The target is a DUF2478 domain-containing protein from a Rhodospirillaceae bacterium.

Target sequence: MSDPCIAALKYVSGQSTKDVLKRFADTLLKQGVNVHGLRQENVQGPDGQRLGVDAIDIHTGDRIPLLRPTPYEMNNKQCSLNLAQLSEATGILRRAVQANPDIVLVERFSKAESDGGGLADDLMNLMASGIPTIVSVHVDEYEAWLSYSGGLADDVDSTVEALNQWWTAAHAR

Starting binder sequence: MKIKEEKETMRKILREQVTEEFEEAKKKRKGEDSEEDEKEFKKILDFAFSIIDDFVDDLYEELEQQ

Predicted complex (target, then binder):
């Protein structure tokens, strides 16, 4: 009876879906929509150099530094990931399901999720809940995504306009 | 060719380092080796791998455009 209300935002390497997700989330938040989710931002230094990656809890606006290699670490191919910060970021979707928001945005469905790991259980819980959900999906994982979603997901072009159109149809249900 | 080889080398090295850090963290958690804890560690490790892969992909994509 209750079908999942979920859509894939497909992307290719080098395409910035992060900016589209941020702009869409900001638009909905300004309208007073109860938006939850996990998105990411690339962090650049003053010279345009890549400094790392932050997770963003869309509901709280909190930034969680996921990756911040120092120049020493980059020169020595070392990692600066923090277990507590990673654990905090992975908890965002679990809490979103429990909060029953108007919409959830998820970056992302990757190979880990197609293998049943990573965020896969949280995404399945979102699908079962019927909460409107947007998931970014790399085109290389799209066939796995079709299998994972059971063919029940919509596809949305990577534009704020297309996302708004999807959202309008989704919450009118 | 050489950028693609460097990318895969960087990915492998960073993943190995994170795996070692997680194994060390598991050892410091005395008496808490339940099936649920193992699943939670795997979830977090998978997420870390996803972040590393994306960072490496983007970093080397920028280098190819230069």

All structures and binding outcomes described here are computed predictions, not measurements.

Round 1 makes F41Y, D46E and S50Y in the binder's second helix. In this variant, the interaction with the target is predicted to be weakened. Originally, F41 only grazes target L83, D46 lies against target A112 and hydrogen-bonds to the G118 backbone, and the S50 backbone bonds to target R108. The larger side chains may crowd these sites, but the variant cannot be placed reliably. The starting sequence remains the working design.

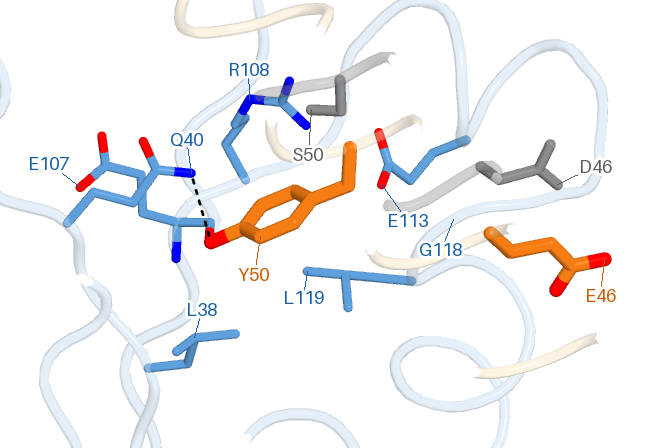
S50Y and D46E near target R108, E113 and G118, with old side chains in gray, new ones in orange and target residues in blue. In every panel, a dashed line is a polar contact in that particular model; the discussion ignores those that don't recur across predictions.

Round 2 combines E40D, I51K and F55E, which push predicted binding sharply downward. Binder E40 is peripheral, but I51 rests on target L66 and L67, and F55 covers target R50, G52, V53, L67 and M74. No dependable complex emerges, plausibly because charges are poorly suited to this largely nonpolar patch. The changes are dropped.

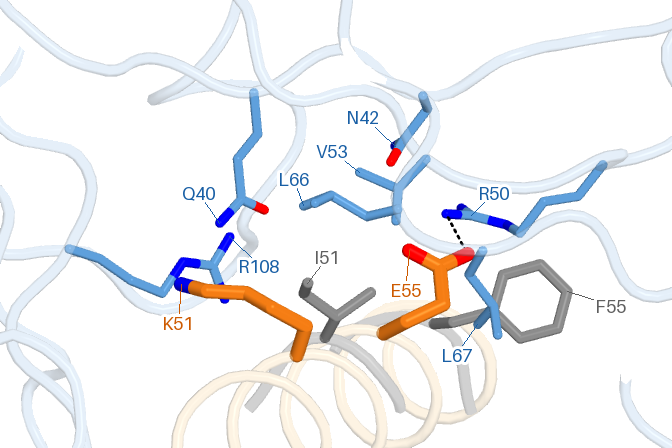
F55E and I51K with target R50, V53, L66 and L67.

Round 3 introduces L14T, F47E and E62V. The variant's predicted affinity is much lower than the working design's. Binder L14, on the first helix, meets target Q78 and C79, while E62 pairs with target R50. F47 occupies a pocket formed by target L38, L66, L86, A89 and T90. Burying a carboxylate there is a likely cost, although the new binding mode is uncertain and the changes are not separated. None is kept.

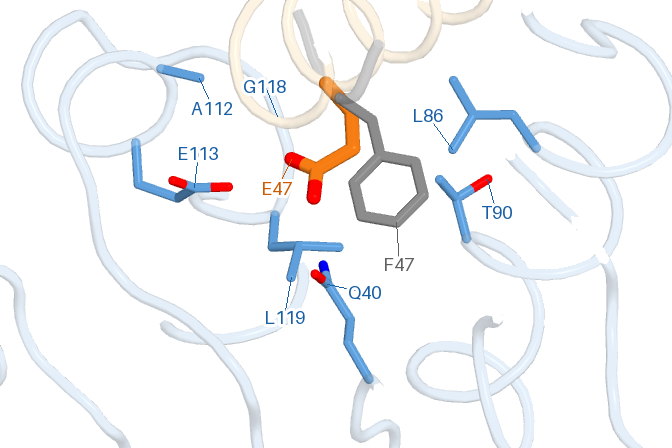
F47E with target L86, T90 and L119.

Round 4 tests I44D alone, and the prediction is for a worse binder. Isoleucine lies against target L86 and S87, whereas aspartate hydrogen-bonds to S87 and loses L86. Binder D54 also loses its salt bridge to target K18. The new bond apparently does not repay the lost hydrophobic contact, and I44 stays.

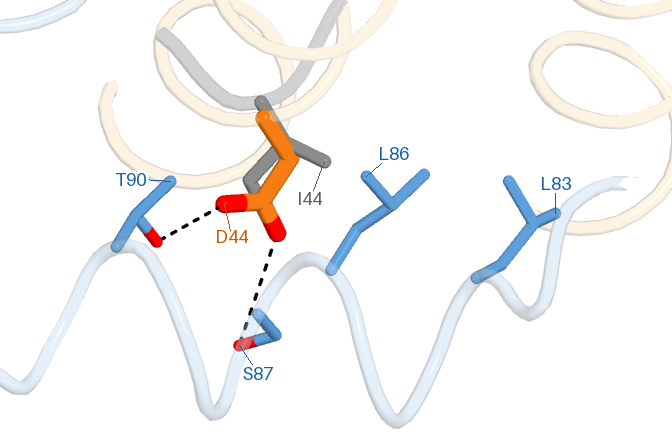
I44D with target L83, L86 and S87.

Round 5 makes E62Y, near the end of the second helix. The modelled interaction is strengthened. Glutamate forms a salt bridge with target R50, while tyrosine lies against both R50 and G48. Binder D58 gains a hydrogen bond to target N42, and I51 reaches target V53. A broad ring may cover this loop more usefully than an exposed ion pair does. This variant becomes the working design.

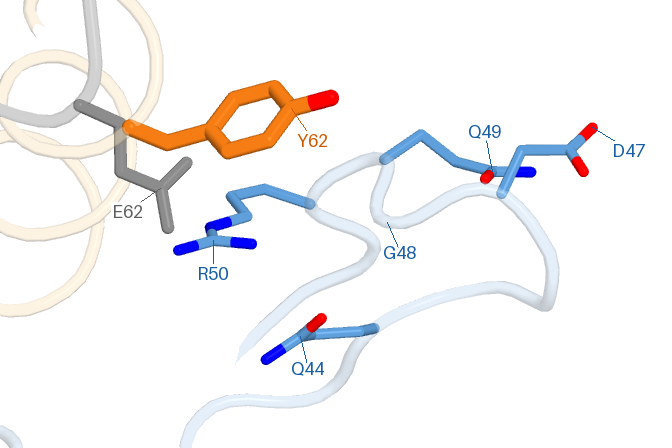
E62Y with target Q44, G48 and R50.

Round 6 brings together M10Y, V18D and F47Y, which move predicted binding downward. Binder Y10 picks up target K77, and Y47 keeps the phenylalanine's pocket contacts while adding target L119. D18 still faces target L81, as valine does, but binder D58 loses its bond to target N42. A charge against leucine or a hydroxyl in a greasy pocket could outweigh the added contacts. The working design is unchanged.

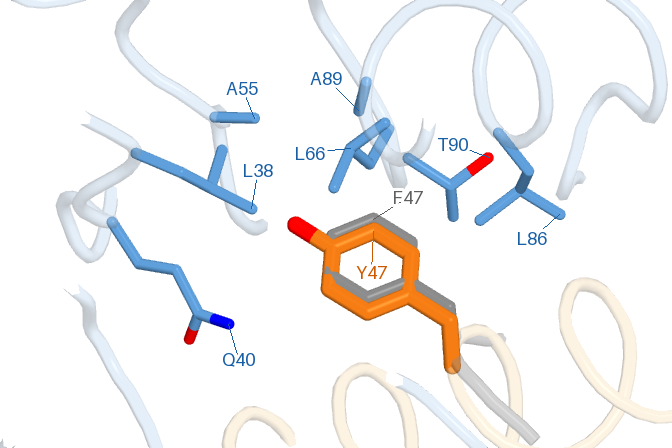
F47Y with target L38, L66, L86, A89 and T90.

Round 7 makes D46Q, F47N and F55E. Predicted affinity appears far lower than for the working design, and no reliable complex is obtained. Binder D46 had contacted target A112 and G118, F47 the L38 pocket, and F55 the surface around V53 and L67. Replacing both rings with smaller polar groups probably removes much of the interface's hydrophobic core. The variant is discarded.

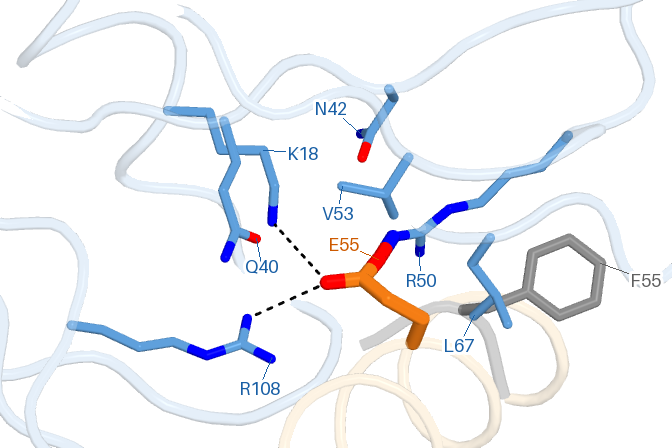
F55E with target R50, V53 and L67.

Round 8 combines L14F, Q17F, I52K and L59I, and is expected to give a much worse binder. In the working design, L14 touches target C79, Q17 bonds to the C79 backbone, I52 meets target L81, and L59 meets target R50. Phenylalanine cannot make the glutamine's bond, and lysine is a poor partner for leucine. With the variant's placement uncertain, these remain only possible causes. All are rejected.

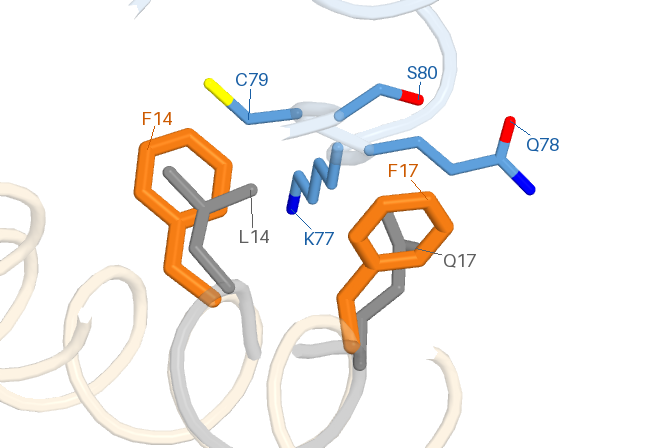
Q17F and L14F with target K77, Q78, C79 and S80.

Round 9 introduces Q17Y, E40Q and Y62D. The computed interaction is weakened. Binder Y17 lies against target Q78 and C79 but lacks the glutamine's backbone hydrogen bond, and position 40 remains marginal. D62 trades the tyrosine's packing for a salt bridge with target R50, reversing the exchange of round 5. Either loss may contribute, and the working design stands.

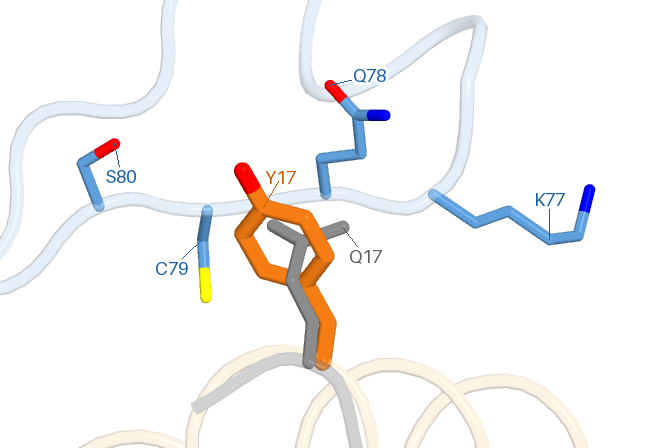
Q17Y with target Q78, C79 and S80.

Round 10 makes M10L, E21F, E61D and Y62A, which together lower predicted binding. Binder L10 and F21 gain contacts with target M74 and L83, while position 61 stays at the fringe. Alanine at 62 gives up target G48 and scarcely reaches R50, and binder D58 exchanges its R50 salt bridge for one with target K18. Uncovering R50 may cost more than the first helix gains. Nothing is carried forward.

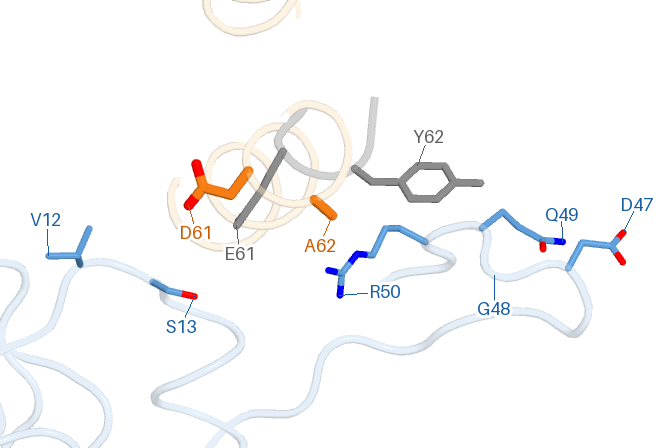
Y62A and E61D with target V12, S13, G48 and R50.

Round 11 tests A48G alone. Predicted affinity seems about the same as the working design's. The alanine methyl touches target L86, glycine hardly does, and binder F22 also loses L86. That small contact appears dispensable, but removing it brings no clear benefit, so A48 is retained.

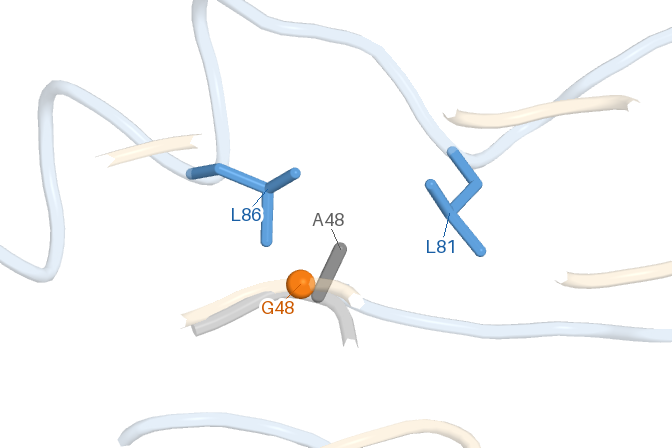
A48G with target L81 and L86.

Round 12 combines V18F, K43R, D54E and Y62D, a set predicted to be roughly neutral. Binder F18 adds target L86 to its L81 contact, and R43 keeps the salt bridge to target D122 while bonding to the T90 backbone. E54 keeps target K18 but exchanges R108 for a hydrogen bond to Y11. D62 makes no persistent contact. The gains may offset the loss of the tyrosine, and the working design is kept.

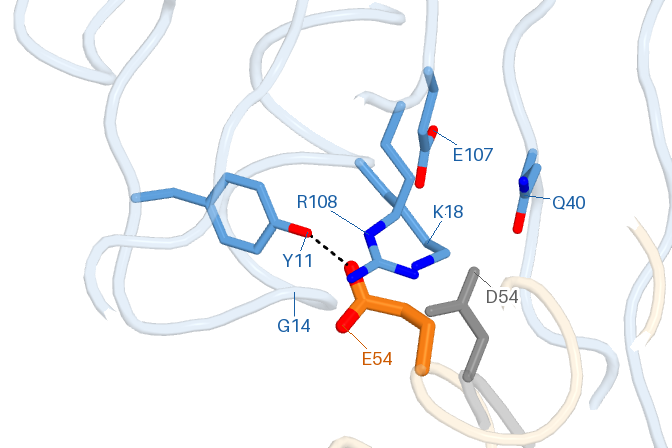
D54E with target Y11, K18, E107 and R108.

Round 13 introduces A25I, F47W, D54A and F55W. The interaction is predicted to be strengthened. Binder W47 stays in the pocket, trading target L66 for L119. W55 keeps most of the phenylalanine's contacts, loses target M74 and hydrogen-bonds to the G52 backbone. A54 gives up salt bridges to target K18 and R108 but also removes a negative charge near E107, while position 25 still only brushes target L83. The larger rings plausibly fit their sites better, though no change is isolated. All four enter the working design.

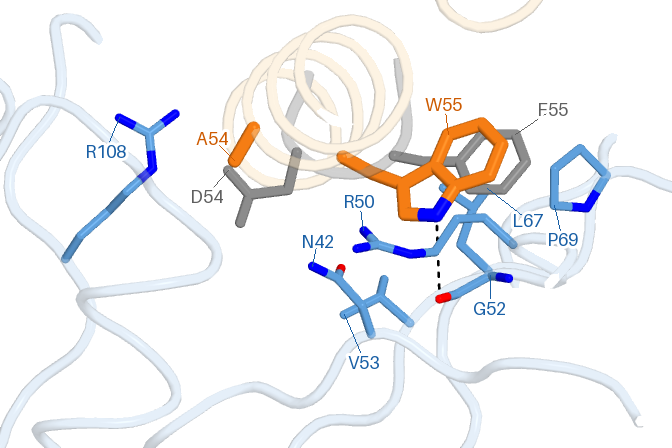
F55W and D54A with target R50, G52, V53, L67 and R108.

Round 14 makes W47R alone, which drives predicted binding steeply downward. Tryptophan sits among target L38, L86, A89, T90 and L119, whereas the arginine variant has no trustworthy bound arrangement. Arginine is long enough for the pocket, but its charge would probably be buried without a partner. W47 stays.

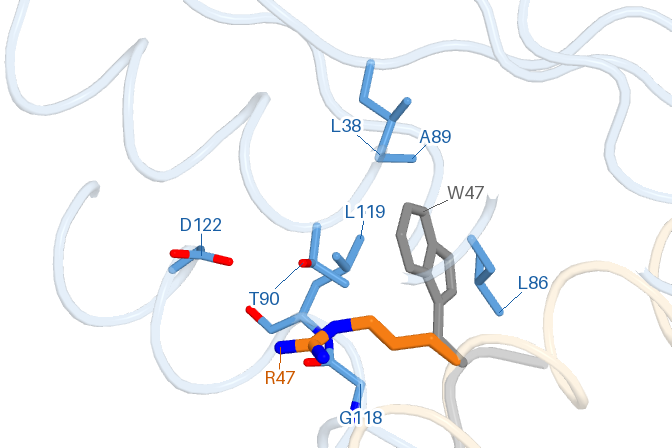
W47R, laid onto the earlier design's pose, with target L38, L86, T90 and L119.

Round 15 combines K42N, I44L and D58Q. Modelled affinity appears lower than that of the working design. Position 42 has little contact either way, and binder L44 adds target L83 to L86 and S87. Q58 preserves the aspartate's contact with target G14 and its bond to N42, but cannot form the K18 salt bridge. That lost charge pair is a plausible cause, and the set is dropped.

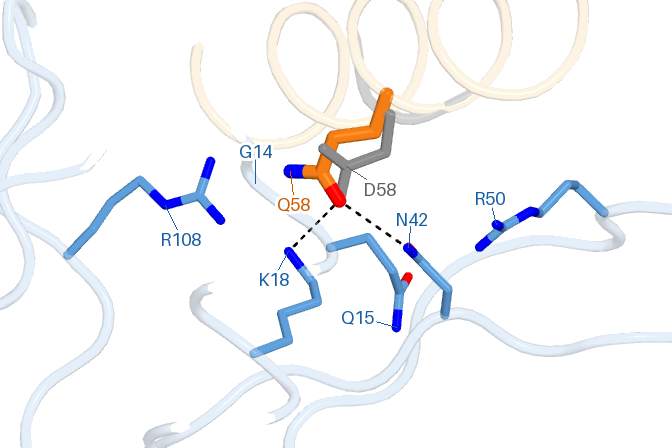
D58Q with target G14, K18 and N42.

Round 16 makes E21Q, I44L and A54D, with an essentially neutral predicted effect. Binder Q21 gains hydrogen bonds to the backbone of target L81 and L83, L44 again reaches L83, and D54 restores a salt bridge with target R108. Meanwhile, binder Q17 loses its bonds to target S80, and E40 its bond to T90. These shifts seem to cancel, leaving the working design as it is.

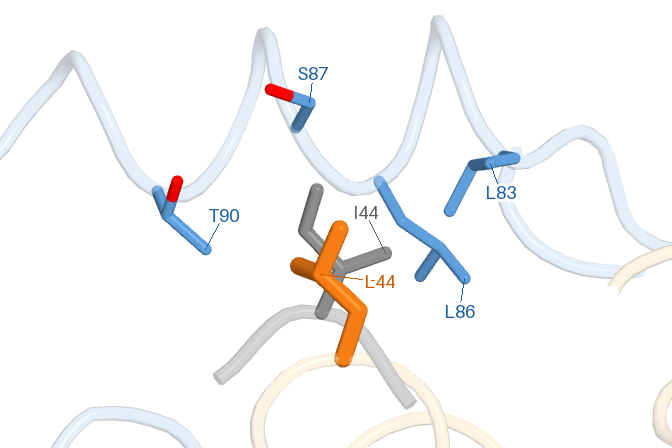
I44L with target L83, L86 and S87.

Round 17 introduces Q17L, I44V and S50D. In this variant, the predicted interaction is weakened. Binder L17 touches target M74, K77 and Q78 but forfeits hydrogen bonds to Q78 and S80. V44 keeps the isoleucine's partners. Serine 50 bonds to target R108 and S110, and aspartate still engages both but puts a like charge near target E113. Lost bonds and repulsion could both contribute. The changes are not kept.

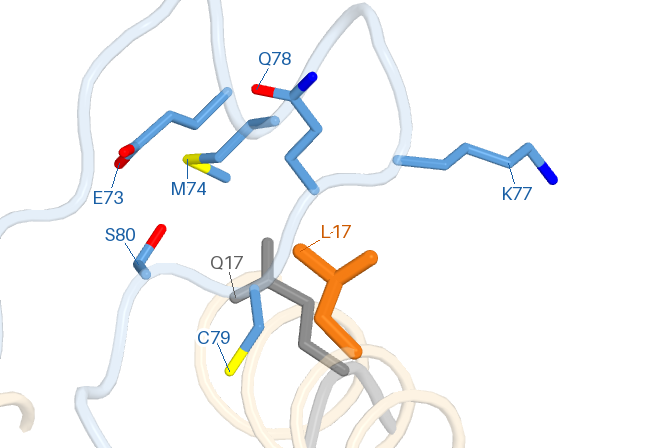
Q17L with target M74, K77, Q78 and S80.

Round 18 tests D58E alone, which pushes predicted binding down. Aspartate lies against target G14, pairs with K18 and bonds to N42. The longer glutamate pairs with target K18 and R108 but leaves G14 and N42. Side-chain length therefore seems to matter as well as charge, and D58 is retained.

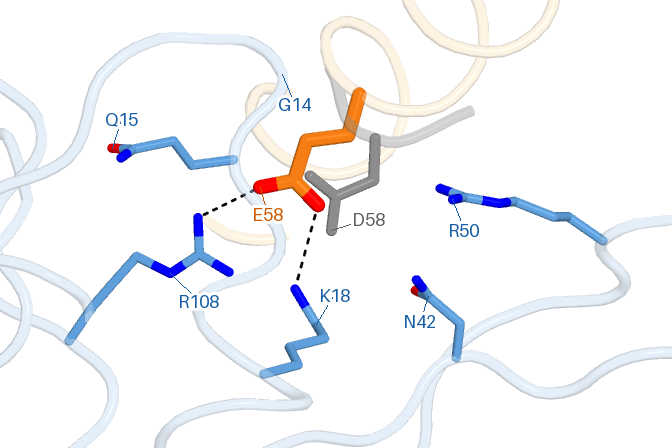
D58E with target G14, K18, N42 and R108.

Round 19 combines M10L, I44L and D46S. Predicted affinity appears higher than the working design's. Binder L10 has no lasting contact, L44 adds target L83, and S46 replaces the aspartate's packing on target A112 and G117 with a bond to the G118 backbone. Binder F22, I25 and W47 also gain contacts with target L86, L83 and G118, respectively. Serine may let the helix sit closer, but I44L also occurs in weaker and neutral variants, and no change can be credited alone. This becomes the working design.

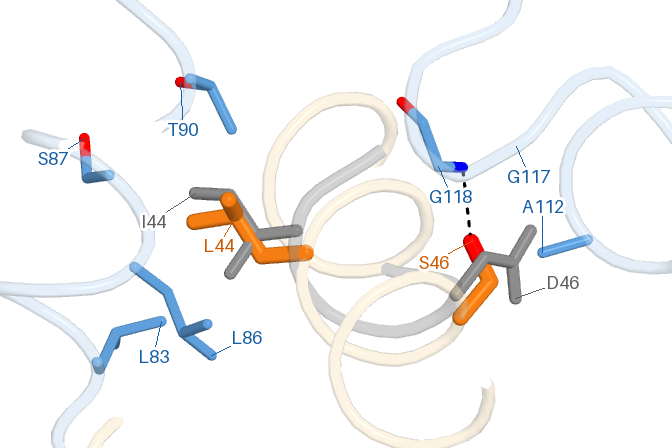
I44L and D46S with target L83, L86, A112 and G118.

The best design overall carries M10L, A25I, I44L, D46S, F47W, D54A, F55W and E62Y. It has a confidently modelled interface and is predicted to bind far better than the starting design.

Final binder sequence: MKIKEEKETLRKILREQVTEEFEEIKKKRKGEDSEEDEKEFKKLLSWAFSIIDAWVDDLYEYLEQQ

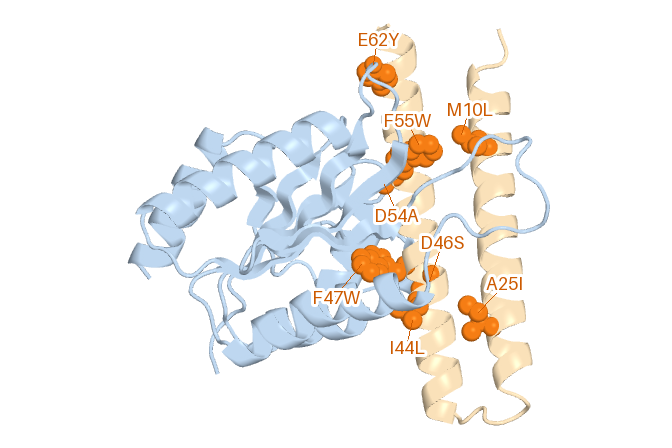
The final complex, with the target in pale blue, the binder in pale orange and side chains that differ from the start as orange spheres.

Against this target, the predictions favor large aromatic anchors on the binder's second helix, with tryptophan at 47 in the pocket of target L38, L86 and L119, and tryptophan at 55 over target V53 and L67. They also favor an aliphatic residue at 44 beside target L86 and tyrosine at 62 against the R50 loop. Nonpolar binder residues at 18, 22, 51 and 52 cover target L66, L81, L83 and L86, although the evidence for these is less direct.

Around this core, the predictions favor precisely sized polar groups. Aspartate at binder position 58 reaches both target K18 and N42. With support only from combined changes, serines at 46 and 50 suit target G118 and the R108 and S110 pair, and glutamine at 17 suits the loop around target S80. Binder positions 48 and 54 appear more tolerant. The main things to avoid are charge at 44 or 47, probably also at 51, 52 and 55, and a longer side chain at 58. An added salt bridge or hydrogen bond is not expected to help when it displaces good packing.